User: The target is a phosphopantetheine-binding protein from Pseudomonas.

Target sequence: MAIVLEREVIEEFLLESLADLLEVPATELATDVAFDRYGIDSASVVELTAKLQTLVGRKLDATLLYDHPTIETLSTYLASDGE

Starting antibody Fv, numbered sequentially along each chain: VH: QVQLVQSGAEVKKPGSSVKVSCKASGGTYPYYRIGWVRQAPGQGLEWVGSVQNITGITNYARKFQGRVTITADKSSNIAYMELTSLRFEDTAVYYCAREGFFLRRRGTGHRGRYLDVWGQGTTVTVSS VL: QSALTQPPSASGSPGQSVTISCTGTYNDVGDLDYVSWYQQHAGKVPKLMIFEVSKRPSGVPDRFSGSKSGNTASLTVSGLQAEDEADYYCSSFDDYNRHIVFGGGTKLTVL

Predicted structure:
């Protein structure tokens, strides 16, 4: 049985994690801006993906942040397709 | 529903440490934040800090930075708050509480948090 | 920084309405848009009464209401009852510092 998180939970997690990685307040982030606009490096992408896998409790595709490149699109995807 | 049950009362000497536990029971505990709030006798509520149970990310009130460590053990559903170098003014009831949140719907990172489920409190008395 | 100011006390007679204020000076996030209110009876744990300025959790009577105007949030207790006698705290989230902040509390006395 798959566990599906609410979109708002995933969005909060992404805001907190990205703010931590960038060392900025979450209020400086926008949920509709692509991750690469924030200049995150490949190590940070791997770390964020690993934290997301822990959160959702399943393996995630290597192309995840490419396919869903903003907090808004990624959280929507993960909430609707948690399988 | 979800309950938070804390460890029992502690009597400590100045300069020592205390570690208070907070166990979640009665529900599913895969994803939340546990905050810690203290209340000295006759005083108001004072937020100490919090931990996100999945990432381990902590936030500490500036007043406690360097003396507090908050952790979460996901496998046991227990969060801990450890306060070191205790002083007489650390005498208080220490509550754990689950931090809920909400987001503005305008594509921004603006967030609110609130404390929806509270533990029963743990009295810590610092005396010589 | 604790930037939430509450009156230290308030009072009313049974059946009246009482309003408790919470004034903020830390306002970069739209001043108290995230306000929550807590009730604490003497010797008891706090209980969430209002969140997101005006929303009530399940089980909180509708005689408890919240609002805000500018940098002041308000808790109104209508139809005052003896069991409403308690301390009331406002709270907000300082997202810049990632801190929860409490007001100093208001002791509500039912006369």

Model: All structures and binding effects here are computed estimates that experiments would have to confirm.

User: What does the first step, H:Y29S + H:T55S + H:R111W, do?

Model: Predicted affinity increases, making this the working design. In CDR-H3, H:Trp111 gives up arginine's salt bridges to the target's Glu12 and Glu16 and lies against its Glu12, Leu15 and Ala26. H:Ser55 keeps threonine's contact with target Phe13, which H:Ile54 now also reaches, while H:Ser29 only grazes target Leu5. No single edit can be credited.

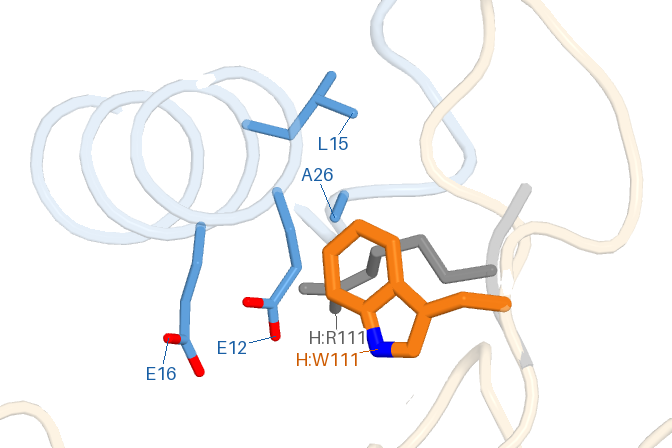
H:R111W beside target Glu12, Leu15, Glu16 and Ala26, with the old side chain gray, the new orange and target residues blue. In every panel, a dashed line is a polar contact in that particular model; the description keeps to bonds found in a majority of the models.

User: And H:R105G + H:W111R + L:Y96K?

Model: Predicted affinity increases again, and all three edits carry forward. The restored H:Arg111 pairs with the target's Glu12 and Glu16, and L:Arg98 gains a salt bridge to its Asp20. Position H:105 has no stable contact either way, and L:Lys96 loosens tyrosine's contact with target Pro25. Arginine plausibly suits this acidic helix, but neither step isolates position H:111.

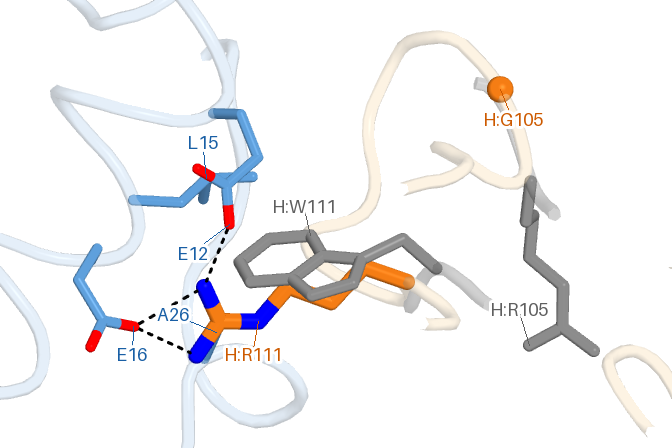
H:W111R and H:R105G, with target Glu12, Leu15, Glu16 and Ala26.

User: What about H:Y31F + H:G109A + H:R113H?

Model: Predicted affinity decreases sharply, and no reliable complex emerges. In the working design, H:Tyr31 hydrogen-bonds to target Glu12, H:Gly109 bonds backbone to backbone with target Leu29, and H:Arg113 pairs with Glu12 and Glu16. Losing the hydroxyl, glycine's flexibility or the charge could each matter.

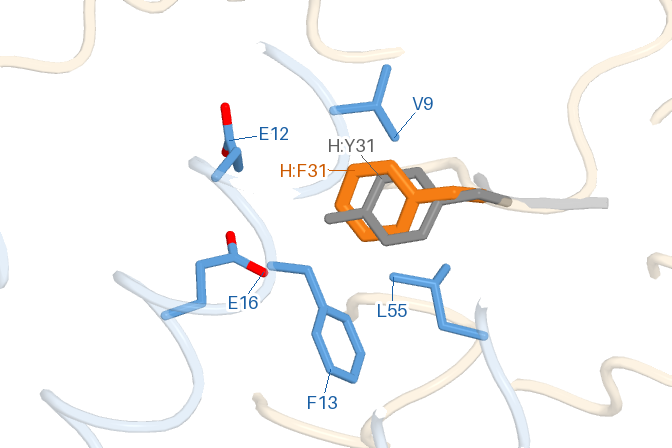
H:Y31F with target Val9, Glu12, Phe13, Glu16 and Leu55.

User: How does H:T108K fare?

Model: It decreases predicted affinity. Threonine and lysine at this CDR-H3 position both merely brush the target loop around Leu29 and Thr31. Elsewhere, H:Pro30 loses target Ile3, but the contacts offer no clear explanation.

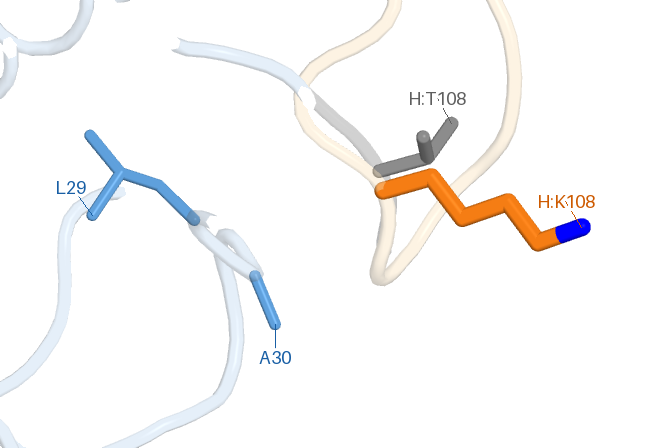
H:T108K near target Leu29 and Ala30.

User: What happens with H:R33N?

Model: There is a large decrease in predicted affinity, with no dependable pose. H:Arg33, in CDR-H1, forms a salt bridge with target Glu12, which the shorter, neutral asparagine cannot replace.

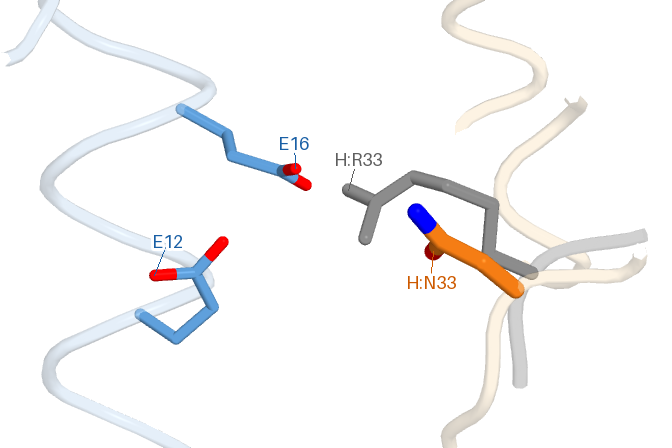
H:R33N with target Glu12 and Glu16.

User: And H:Y31Q?

Model: Predicted affinity decreases steeply. The tyrosine sits against the target's Val9, Phe13 and Leu55. With glutamine the binder shifts: the new side chain hydrogen-bonds to the target backbone at Val4 and Glu6, and H:Ile54 leaves target Phe13 and Thr54. The ring's fit in this hydrophobic patch seems to hold the pose.

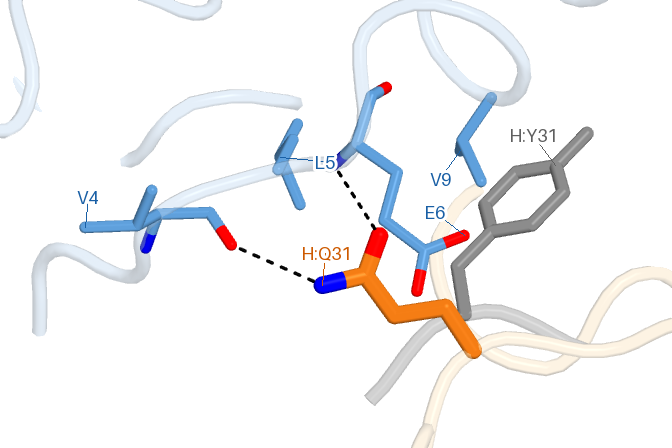
H:Y31Q with target Val4, Leu5, Glu6 and Val9, the old binder superimposed on the new pose.

User: What does H:R113T do?

Model: Predicted affinity decreases. Arginine's salt bridges to target Glu12 and Glu16 vanish, and threonine finds no lasting contact. L:Arg98 also loses target Asp20. Reaching the glutamates probably takes a long, positive side chain.

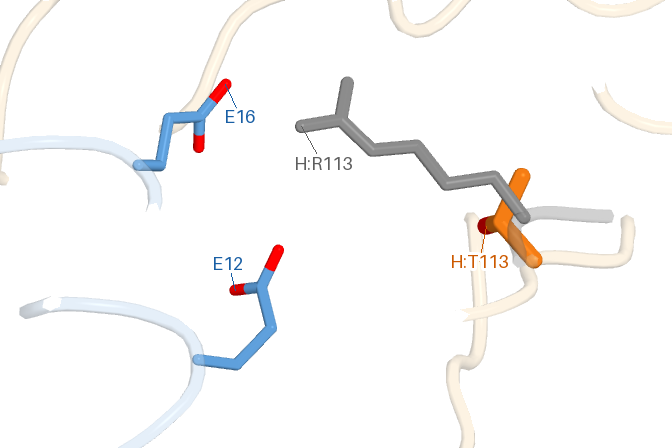
H:R113T with target Glu12 and Glu16.

User: How about H:Y31I + H:S55Q + H:T108G?

Model: The trio greatly decreases predicted affinity and leaves the pose uncertain. It removes the H:Tyr31 ring from the hydrophobic patch, enlarges the CDR-H2 residue beside target Phe13 and makes CDR-H3 more flexible. Losing the ring is a plausible cause, though not isolated here.

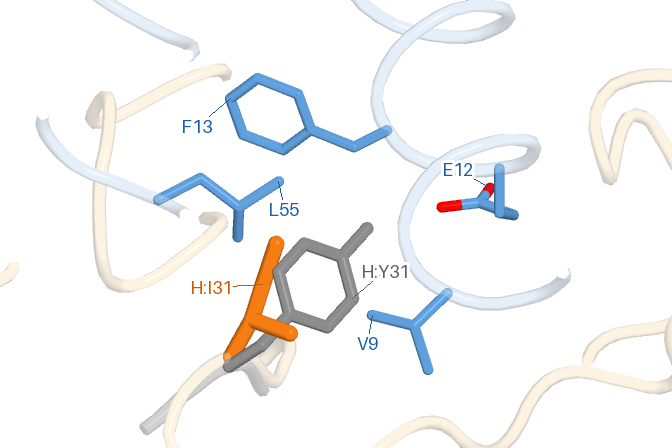
H:Y31I with target Val9, Glu12, Phe13 and Leu55, the variant superimposed on the working design's pose.

User: And H:R106L + H:G107N + H:G109D?

Model: Predicted affinity decreases heavily, without a trustworthy pose. H:Arg106 only skims the target, but the backbones of H:Gly107 and H:Gly109 hydrogen-bond to its Thr31 and Leu29. Side chains may hinder that close approach, and the edits also remove positive charge and add negative charge near an acidic surface.

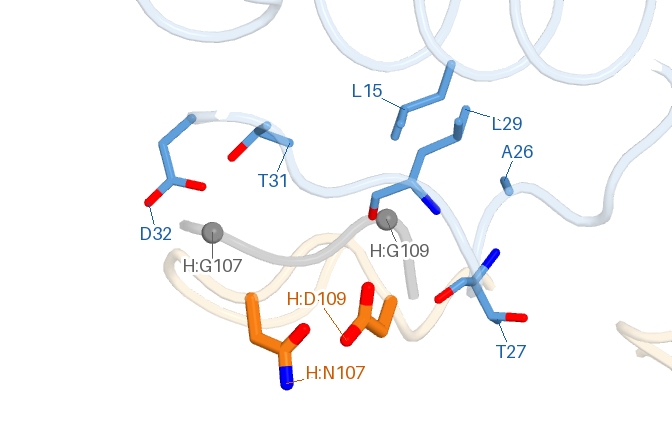
H:G109D and H:G107N near target Leu29, Thr31 and Asp32, the variant overlaid on the working design's pose.

User: What comes of H:S55Q + H:F101N + H:H110S?

Model: A large decrease in predicted affinity, and the binder cannot be placed reliably. H:Phe101 covers the target's Glu8, Val9 and Glu12, H:His110 rests on its Thr27, and H:Ser55 meets its Phe13. Trading both rings for small polar groups probably sacrifices packing, though the glutamine may contribute.

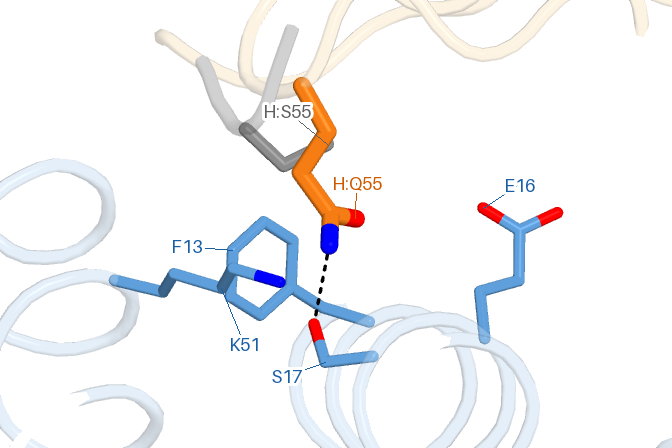
H:S55Q with target Phe13, Glu16, Ser17 and Lys51.

User: And H:S55T + H:F101Y + L:R98K?

Model: Predicted affinity decreases drastically, with no convincing complex. Threonine at H:55 already contacted target Phe13 in the starting design. Tyrosine's hydroxyl might fit poorly near target Glu8 and Glu12, or lysine might not reproduce arginine's pairing with target Asp20, but the cause is unresolved.

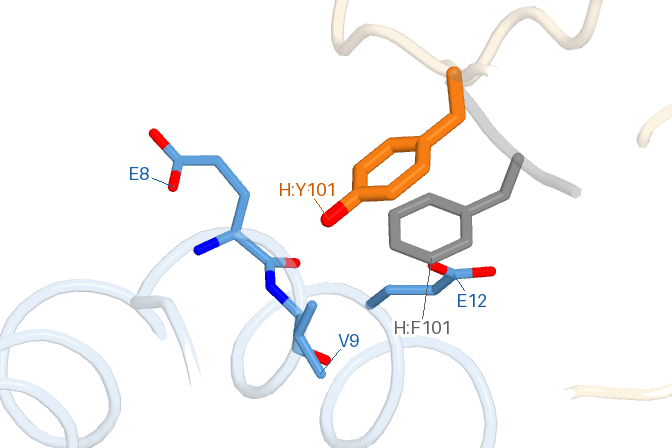
H:F101Y with target Glu8, Val9 and Glu12.

User: What does H:Q52E do?

Model: It increases predicted affinity and joins the working design. Glutamine at this CDR-H2 position hardly reaches target Phe13, whereas glutamate settles against it. Closer packing may explain the gain, although the contacts do not show why an acid helps. H:Tyr31 loses its hydrogen bond to target Glu12, so that bond appears dispensable.

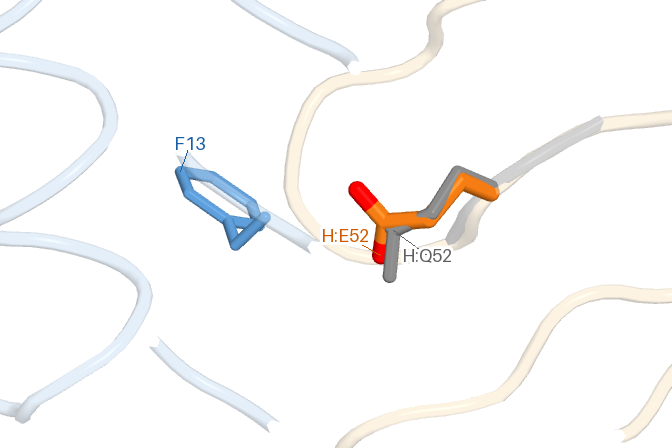
H:Q52E beside target Phe13.

User: How does H:I57F do?

Model: Predicted affinity decreases substantially. Isoleucine lies against target Glu16 and Asp20, while phenylalanine keeps only Glu16. H:Glu52 also loses target Phe13 and H:Ser55 loses target Lys51, suggesting that the bulkier ring unseats CDR-H2.

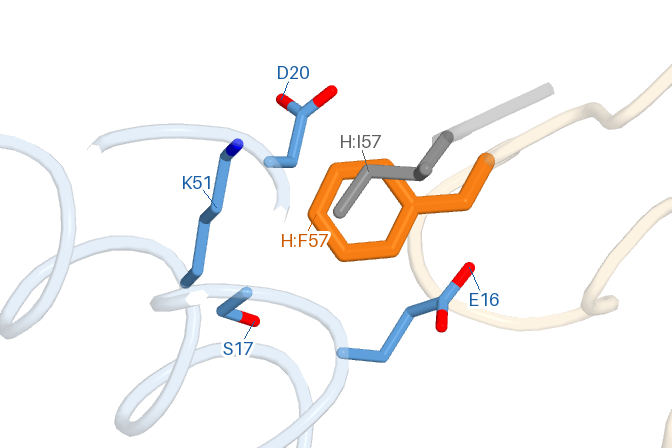
H:I57F with target Glu16, Ser17, Asp20 and Lys51.

User: And H:T108V?

Model: The decrease in predicted affinity is large. Valine, like threonine, only grazes target Leu29 and Thr31, yet H:Leu103 loses target Glu12 and L:Asp95 loses its hydrogen bond to the target's Ala26 backbone. Since lysine also fares worse, threonine's compact shape and hydroxyl may together support the loop.

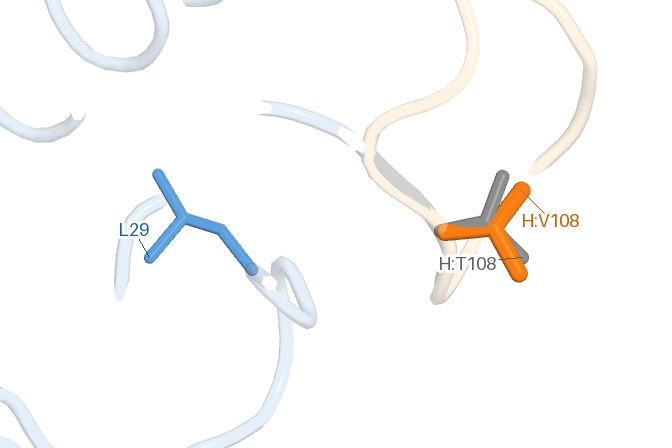
H:T108V beside target Leu29.

User: What about H:R33N in the current working design?

Model: Again, predicted affinity decreases sharply. Here H:Arg33 pairs with target Glu16, and asparagine makes no steady contact. H:Gly107 also loses its backbone-to-backbone bond with target Thr31. A new salt bridge from H:Arg106 to target Glu72 apparently cannot compensate.

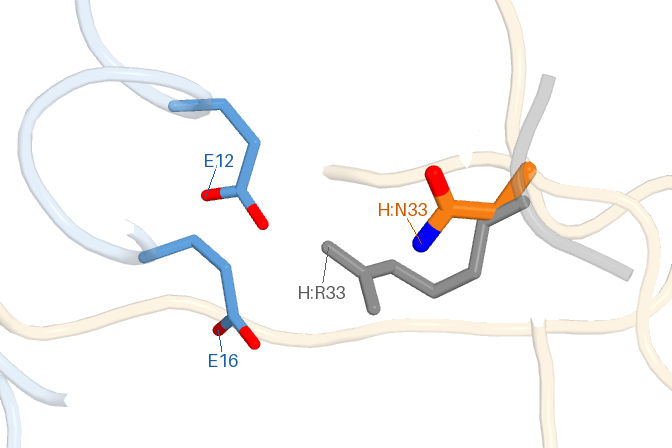
H:R33N in this working design, with target Glu12 and Glu16.

User: Which design is best overall?

Model: The one carrying H:Y29S + H:Q52E + H:T55S + H:R105G + L:Y96K. Its predicted affinity is far above the start's, and its interface is modelled with confidence.

Final sequence: VH: QVQLVQSGAEVKKPGSSVKVSCKASGGTSPYYRIGWVRQAPGQGLEWVGSVENISGITNYARKFQGRVTITADKSSNIAYMELTSLRFEDTAVYYCAREGFFLRGRGTGHRGRYLDVWGQGTTVTVSS VL: QSALTQPPSASGSPGQSVTISCTGTYNDVGDLDYVSWYQQHAGKVPKLMIFEVSKRPSGVPDRFSGSKSGNTASLTVSGLQAEDEADYYCSSFDDKNRHIVFGGGTKLTVL

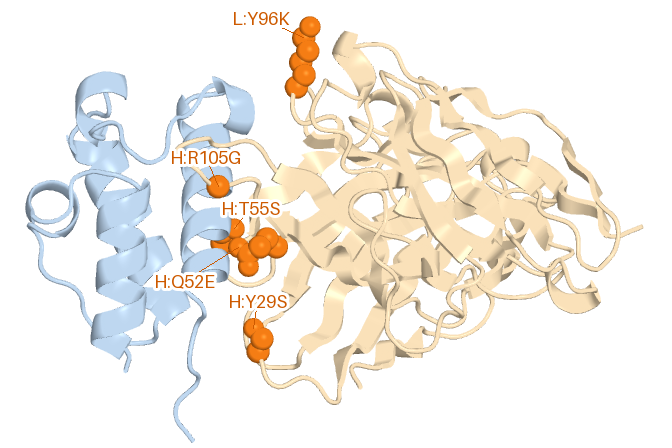
The final complex, with the target pale blue, the binder pale orange and side chains that differ from the start as orange spheres.

User: What does this target want from a binder?

Model: The predictions favor long, positive side chains facing its Glu12 and Glu16: H:Arg33 and H:Arg113, each supported by single edits, alongside H:Arg111. Its Val9, Phe13 and Leu55 patch suits the aromatic H:Tyr31, with H:Ile54, H:Glu52 and a small H:Ser55 around Phe13, and the compact H:Ile57 against Glu16 and Asp20.

In CDR-H3, they favor keeping H:Thr108. H:Phe101 on the target helix, and H:Gly107 and H:Gly109 against its loop, also look worth preserving, though they change only in combinations.

Avoid short, neutral residues at H:33 or H:113, loss of the H:31 ring, a bulky ring at H:57, and lysine or valine at H:108.